How does a small protein get a grip on a surface where main-chain polar groups, oily side chains and charges of both signs lie side by side? Anything polar that it covers loses its water and needs a new partner. That is the problem posed by our target, a BON domain-containing protein from unclassified Betaproteobacteria, at a site built from strands, helices and loops. Every structure and binding outcome here comes from computer prediction, and none has been measured.

The target's sequence: MNPREAITRQVHALLERESRINLHRHPIDISNANGVVVLQGEVADVAAKKRALELAASVAGVDGIVDRLRVAPGERRGDGAVRDSLVRMLLQQPELRNCTLRCMTNERSETHRSADSDGVGEVQVSVTDGVIVLEGHVISQSHKRFVGVLAWWTPGRRDVVNSLEVEPACEDRDDEVAEVLGLVFEADPLLHADRIRPRCEGKVVILDGSVRTEQEKQRAELDAWSLFGVDRVINRLQVTD

The starting binder, a 73-residue miniprotein: MVSIRSGELVVTLHRASGRYYVAVEEVGRDPPESMIKPAEDLEEAIRRLRKIVAVLPGDIDVDELVERLRRSA

Structure prediction before any mutation:
Amino acid sequence: MNPREAITRQVHALLERESRINLHRHPIDISNANGVVVLQGEVADVAAKKRALELAASVAGVDGIVDRLRVAPGERRGDGAVRDSLVRMLLQQPELRNCTLRCMTNERSETHRSADSDGVGEVQVSVTDGVIVLEGHVISQSHKRFVGVLAWWTPGRRDVVNSLEVEPACEDRDDEVAEVLGLVFEADPLLHADRIRPRCEGKVVILDGSVRTEQEKQRAELDAWSLFGVDRVINRLQVTD
Amino acid sequence: MVSIRSGELVVTLHRASGRYYVAVEEVGRDPPESMIKPAEDLEEAIRRLRKIVAVLPGDIDVDELVERLRRSA
Repeated sequence: MNPREAITRQVHALLERESRINLHRHPIDISNANGVVVLQGEVADVAAKKRALELAASVAGVDGIVDRLRVAPGERRGDGAVRDSLVRMLLQQPELRNCTLRCMTNERSETHRSADSDGVGEVQVSVTDGVIVLEGHVISQSHKRFVGVLAWWTPGRRDVVNSLEVEPACEDRDDEVAEVLGLVFEADPLLHADRIRPRCEGKVVILDGSVRTEQEKQRAELDAWSLFGVDRVINRLQVTD
Repeated sequence: MVSIRSGELVVTLHRASGRYYVAVEEVGRDPPESMIKPAEDLEEAIRRLRKIVAVLPGDIDVDELVERLRRSA
């Protein structure tokens, strides 16, 4: 067996064993160019996407990963509908009230809201083939993460590329990650957030507390996975009435 | 820790305990931390960078990027 085939076979075996990944429903193409593994295809959700990338990176001889994975959209929608849904959602957030919001349509920029002089940033949304691209700048890592999660919530999206620059540059802090996840839970209409206690340790989110249903437990976990820079989620939520 | 952006590419170089930790990512793609792998020295980190750049689309001036990394290390 040549070394290229060994790496791709090992990656494939790990993906087959991962409970979040169903290669029969969502095939993944695995290629290896001199130790750089390219993953292309579809996965069920953002958690599956991040797990697939982590598993590929764990194989001996892998020098790099190129992410060409997409998430199943659930509901198919045209790019205009995806963009408009995200913009509408962004406009409704108190945390983004003083944020300039723009979108690209047919190579034209359309401004939906302009910030005043003390704004928290400028966010431009574009969508191509279900891939949401976020460009511009925000004043904090929390704003970048919050906008990114809302993009992951958008019906019909297949991927989120979060290119927002944080200006001024600031250190990424665990307590800030936990804090923004708390804001995400409060904003999530599918959750009763008052008994959820998120923590962050490095790139790992730990969820403690309780929720009312198994669906809420799963939803809270996906919200945590949707945070930019989170690599693992440990879900300790209890389901209680 | 040094982070260098070149077009759609970000390279993060972190030195700890005489080792280099290198992440090479496309802007906005959010790669896992496990892709931040130690190299024994700067030259190994650069060799890894060149391999990754060779797979990425576009016209990345890898020699200029390497020169910027050497100046920052």

Each round edits the template, meaning the best design so far, and is judged against it.

We begin with I52L, in the binder's helix, where isoleucine rests against the target's G64. Predicted affinity is far lower, and no reliable pose emerges. Leucine only moves a branch, so the fit here may be sensitive to shape.

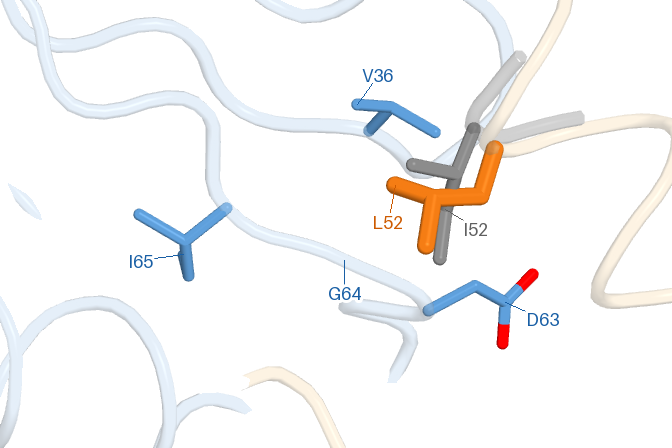
I52L near the target's V36, D63, G64 and I65, with the old side chain gray, the new one orange and the target's residues blue. Only one of the repeated predictions is pictured each time, with dashes for its possible hydrogen bonds; the description keeps to bonds found in a majority of the models.

Round two is K37Q. This loop lysine hydrogen-bonds to the backbone of the target's A57 and V62. The modelled interaction gets much weaker, with no trustworthy placement of the binder. Glutamine can donate hydrogen bonds too, but it probably lacks the reach and charge that suit those carbonyls.

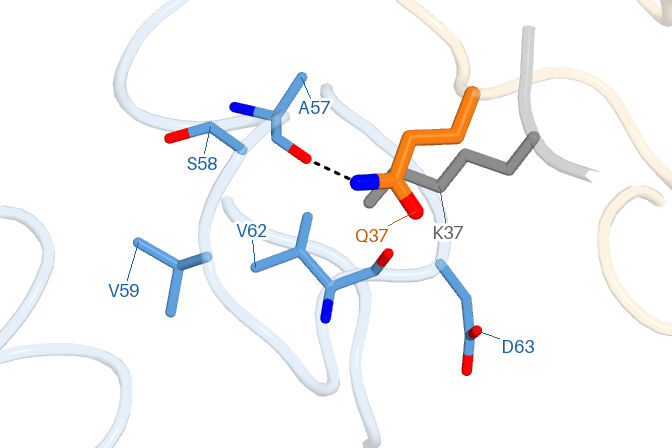
K37Q with the target's A57, S58, V59, V62 and D63.

Round three combines R5V and L56S. The binder's R5 forms a salt bridge with the target's E165, and its L56 lies against the target's V66. The pair is computed to be strongly unfavorable. Neither new residue keeps a steady contact, and either the ionic or the hydrophobic loss could be responsible.

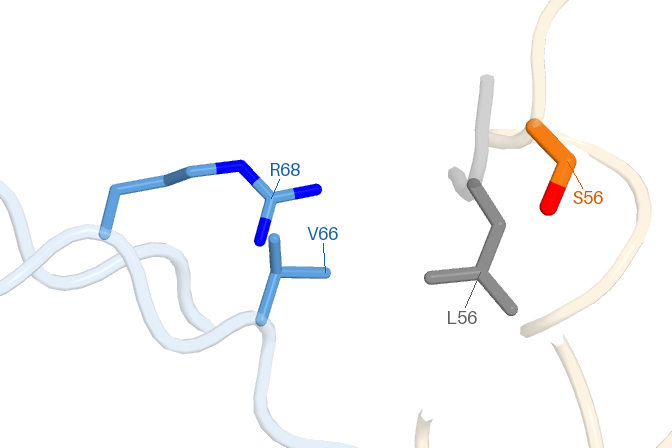
L56S with the target's V66 and R68.

Round four is E25W, at a position in the binder's third strand that has no steady target contact. Predicted affinity is higher, and this becomes the template. The tryptophan only grazes the target's I65, but the binder's V24 now makes backbone hydrogen bonds with the target's D63 and I65, and its E26 meets V66. The gain may come from this strand pairing, which arrives as the binder's R5 and K51 lose their salt bridges.

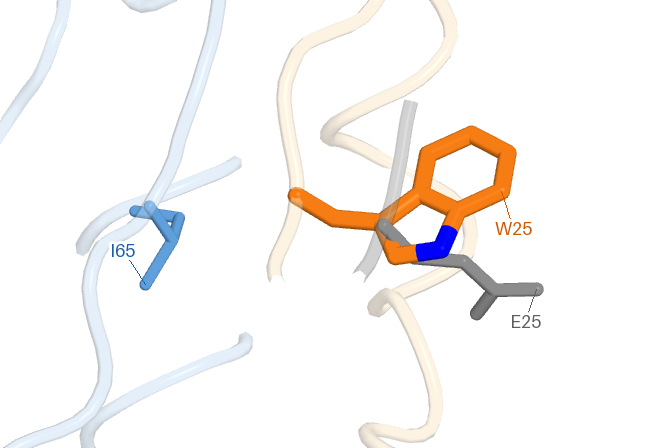
E25W beside the target's I65.

Next comes M35R, in the binder's fourth strand, where methionine lies against the target's G64 and I65. The predicted effect is sharply negative, and the binder finds no dependable pose. A charged group is plausibly a poor substitute at this nonpolar contact.

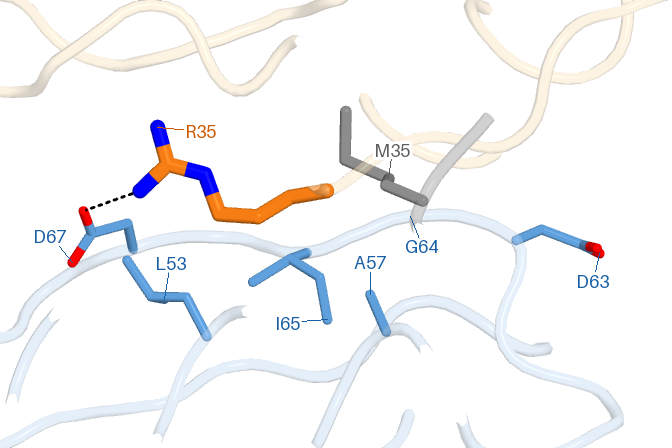
M35R with the target's L53, A57, D63, G64, I65 and D67.

Round six pairs S34A with I52L. The serine hydrogen-bonds to the target's E54 and touches A57 and S58, while the isoleucine now touches the target's V36 and D63. The modelled interaction gets stronger, and both edits enter the template.

The binder shifts, putting A34 against the target's V66 and L52 against G64. The pairing through V24 gives way to a new one, in which the binder's E33, M35 and K37 bond backbone to backbone with the target's D67, I65 and D63. A small nonpolar residue at 34 may suit this arrangement, though we cannot divide the credit. Notice that I52L alone was predicted to be harmful on the starting design: context matters.

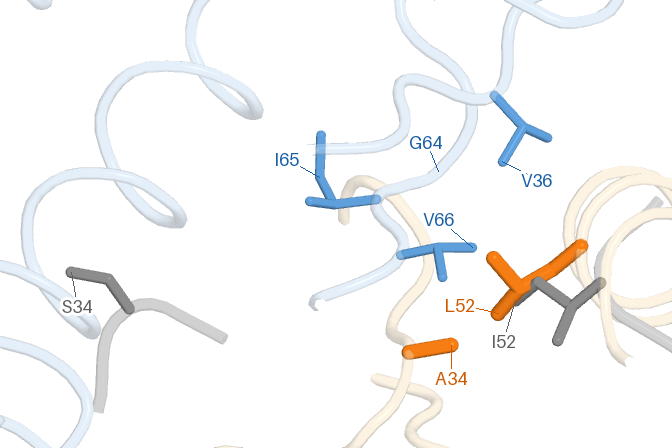
S34A and I52L with the target's V36, G64, I65 and V66.

Round seven makes R48E and K51L, at helix positions that both touch the target's D63 and form salt bridges with it. Predicted affinity is much lower, and no convincing pose remains. Together the edits remove positive charge and place a carboxylate near an aspartate, a likely source of repulsion.

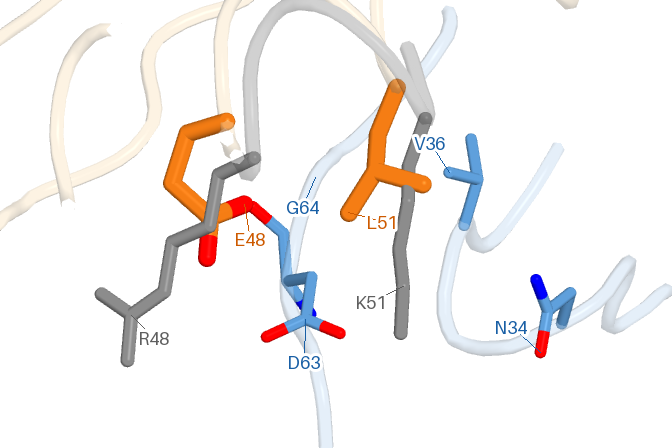
R48E and K51L with the target's N34, V36, D63 and G64.

Round eight brings D30Y, M35I and R47H. The binder's D30 forms a salt bridge with the target's K50, rests on F228 and hydrogen-bonds to the backbone of G229. Its M35 pairs with the target's I65, and its R47 bridges to D63. The set is predicted to be highly deleterious, leaving the pose unresolved. Lost charge pairing is a reasonable suspect, but no single edit can be blamed.

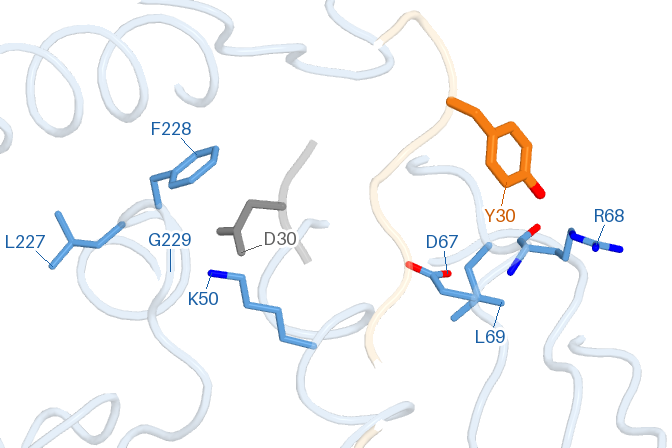
D30Y with the target's K50, D67, R68, L69, L227, F228 and G229.

Round nine is K51R, replacing a lysine that touches and bridges to the target's D63. This is predicted to be neutral, so the template stays. Arginine keeps the salt bridge and adds packing and hydrogen bonds with the target's N34, while the binder slides back to pairing through V24. Gains and losses may simply cancel.

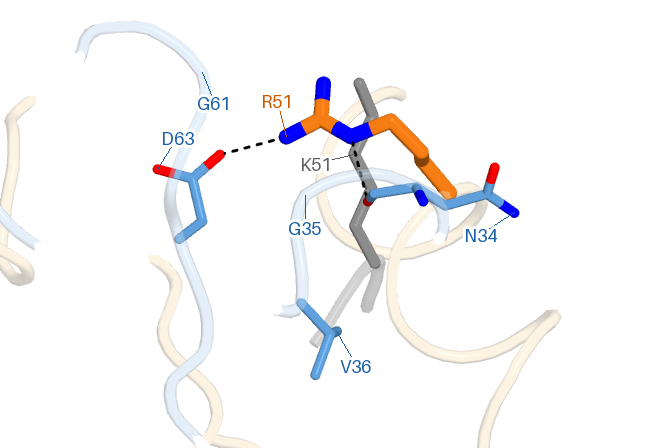
K51R with the target's N34, G35, V36, G61 and D63.

Round ten makes H14F, I36L and P57M. The histidine lies against the target's K203, the isoleucine brushes D63 and G64, and the proline brushes R68. The modelled interaction gets weaker. None of the replacements holds a steady contact, and the binder moves, losing the backbone bonds of its E33 and M35. That lost pairing may explain the decline.

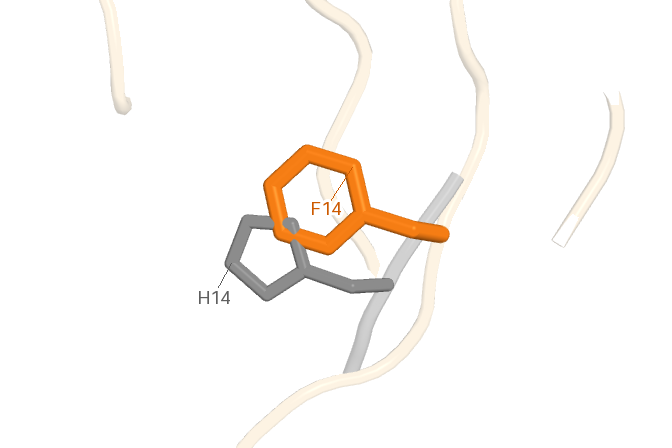
The binder's H14F edit, with no target residue close enough to draw.

Round eleven makes Y21H, V27P and I36V. The tyrosine has no steady contact, the valine lightly touches the target's V161 and S163, and the isoleucine lightly touches D63 and G64. The predicted effect is positive, and all three carry forward. The contacts are essentially unchanged and do not explain the gain. Proline might stiffen the loop, but that is conjecture.

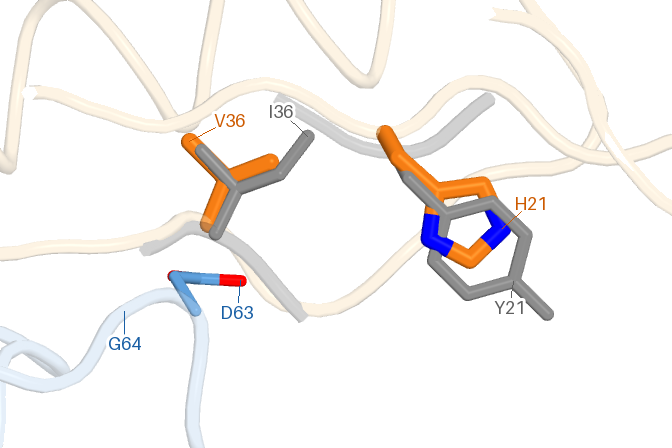
I36V and Y21H with the target's D63 and G64.

Round twelve combines S6I, M35R and E40D. Of the old residues, only M35 has a steady contact, its backbone pairing with the target's I65. The combination is computed to be unfavorable. R35 keeps that pairing, the other new residues make no steady contact, and the binder's P27 gains a backbone hydrogen bond to the target's S163. Round five casts suspicion on the arginine, but these contacts offer no explanation.

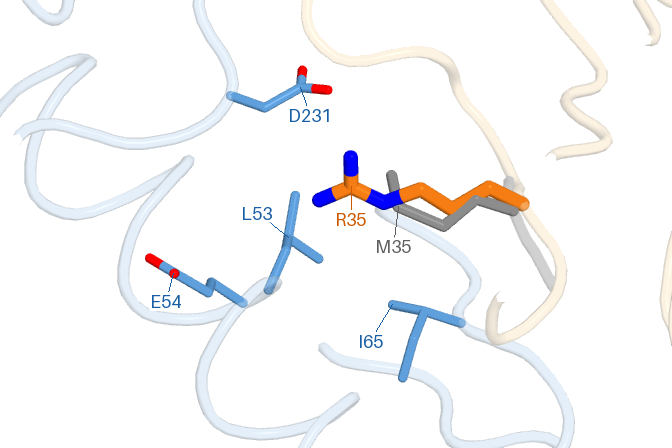
M35R with the target's L53, E54, I65 and D231.

Round thirteen makes V36K, K37W and K51V. The binder's V36 skims the target's D63 and G64. Its K37 hydrogen-bonds to the backbone of the target's A57, V59 and D63 and lies against V62 and D63, while its K51 bonds to N34's backbone and bridges to D63. Predicted affinity is far lower. In a shifted pose, K36 sits near the target's like-charged K203, W37 has no steady contact, and V51 merely touches N34. The binder's P31 also leaves the target's K49, K50 and L53. Any of the edits could contribute.

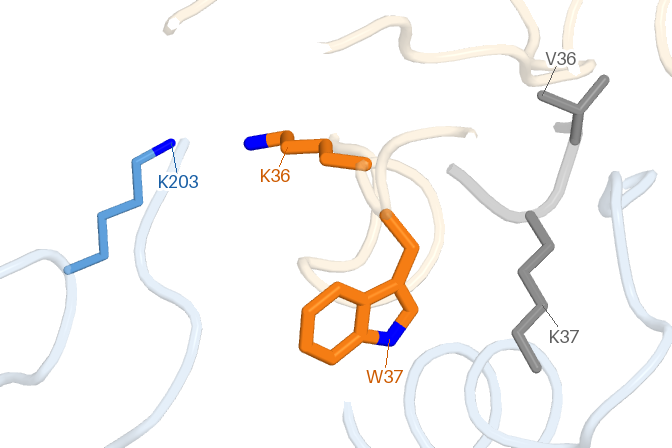
V36K and K37W with the target's K203.

Round fourteen makes D30E, E44Q and K51G. The binder's D30 engages the target's K50, F228 and G229, its E44 sits close to the like-charged D63, and its K51 holds N34 and D63. The predicted effect is strongly negative, with no reliable pose. Any relief from neutralizing E44 is apparently outweighed, perhaps by the longer acid at 30, or by a glycine that removes a salt bridge and can loosen a helix.

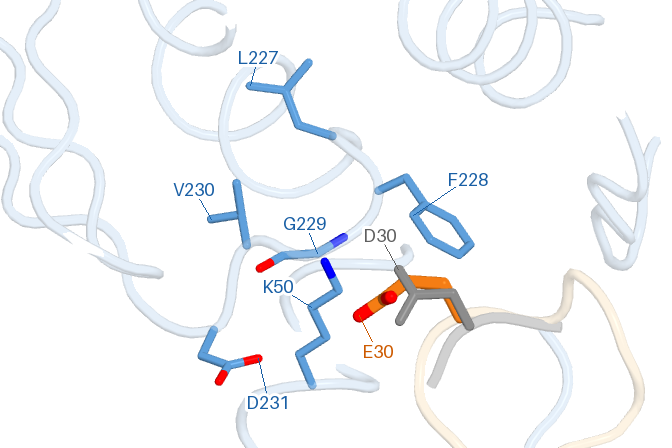
D30E with the target's K50, L227, F228, G229, V230 and D231.

Round fifteen takes V36K alone, replacing the valine that skims the target's D63 and G64. The modelled interaction gets much weaker. The lysine again ends up near the target's K203, the binder reverts to pairing through V24, and its P31 loses its packing. So this edit is enough to upset the pose, perhaps because a long charged chain fits poorly beside the paired strands.

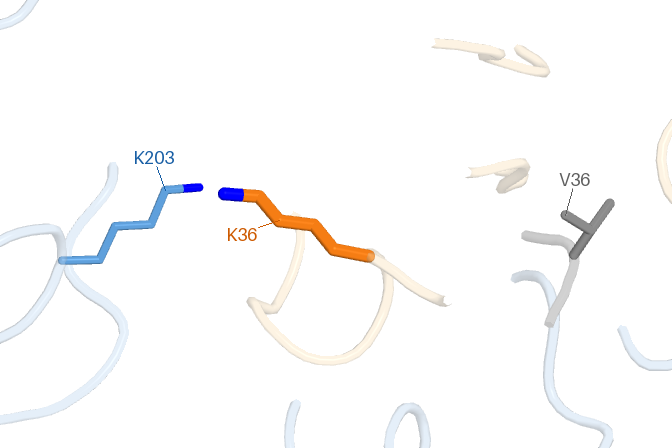
V36K with the target's K203.

Round sixteen makes E33D, R47K and L56D. The old residues respectively pair with the target's D67, bridge to D63 and rest on V66. The set is computed to be very unfavorable. The pose shifts, and D33 bridges to the target's K203 and makes backbone hydrogen bonds to E54 and D231, whose charge it shares. K47 and D56 have no steady contacts. As in round three, a polar residue at 56 may contribute, though neither round isolates it.

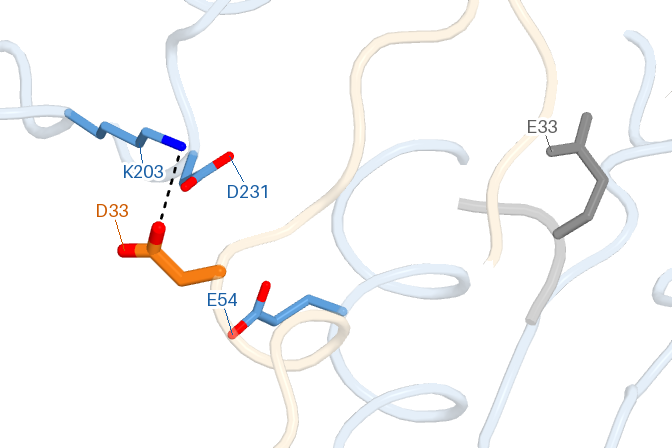
E33D with the target's E54, K203 and D231.

Round seventeen is D30S, replacing the aspartate that engages the target's K50, F228 and G229. It is predicted to be severely deleterious. Serine still touches F228, but the salt bridge and the hydrogen bond to G229 are gone, and the binder's K37 loses its bond to the target's V59. Since the sets containing tyrosine or glutamate also fared badly, this site probably wants both aspartate's charge and its length.

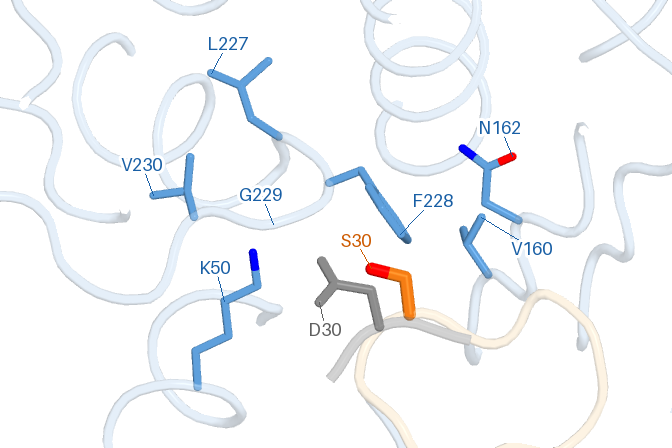
D30S with the target's K50, V160, N162, L227, F228, G229 and V230.

Round eighteen is L52K, where leucine rests on the target's G64. Predicted affinity is much lower, and the binder cannot be placed with confidence. Glycine offers no side chain to pair with, so lysine probably brings an unsatisfied charge into a snug contact.

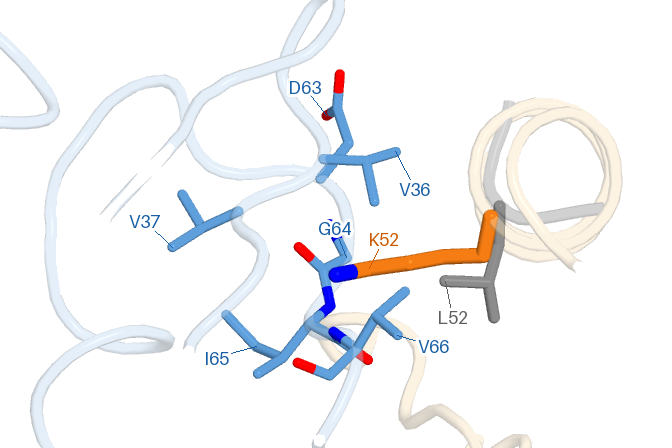
L52K with the target's V36, V37, D63, G64, I65 and V66.

The best design is therefore the template from round eleven, carrying Y21H, E25W, V27P, S34A, I36V and I52L. Its predicted affinity is far higher than that of the starting design, and its interface is modelled with confidence.

Its sequence: MVSIRSGELVVTLHRASGRYHVAVWEPGRDPPEAMVKPAEDLEEAIRRLRKLVAVLPGDIDVDELVERLRRSA

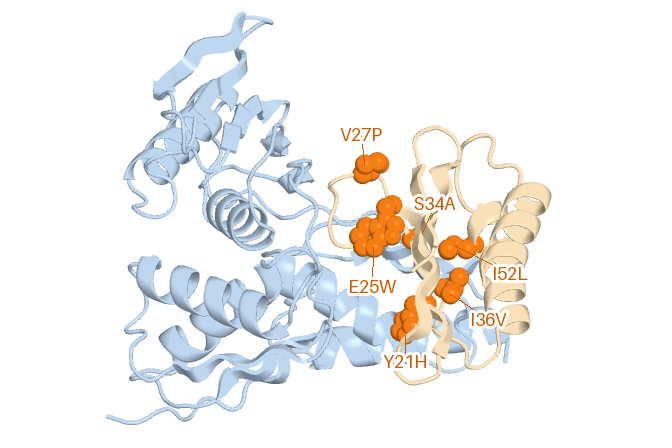
The whole final complex, with the target pale blue, the binder pale orange and side chains that differ from the start as orange spheres.

So what does this target want? The predictions favor a binder whose backbone at 33, 35 and 37 pairs with the target's D67, I65 and D63, with further pairing between the binder's G28 and the target's N162. The clearest side-chain preferences are aspartate at 30, facing the target's K50 and G229, and lysine at 37, reaching the backbone of A57 and V59. The favored design also sets positive residues at 47, 48 and 51 around the target's D63, although only grouped edits removed those charges, and arginine serves about as well at 51.

Nonpolar residues complete the modelled interface: the binder's P31 against the target's K49, K50 and L53, its A34 and L56 against V66, its L52 against G64, and its V55 against the target's V36. The predictions argue against arginine at 35, lysine at 36 or 52 and, less certainly, polar residues at 56. They also favor checking the whole pose after even a conservative edit, because this binder can meet the same target strand in more than one way.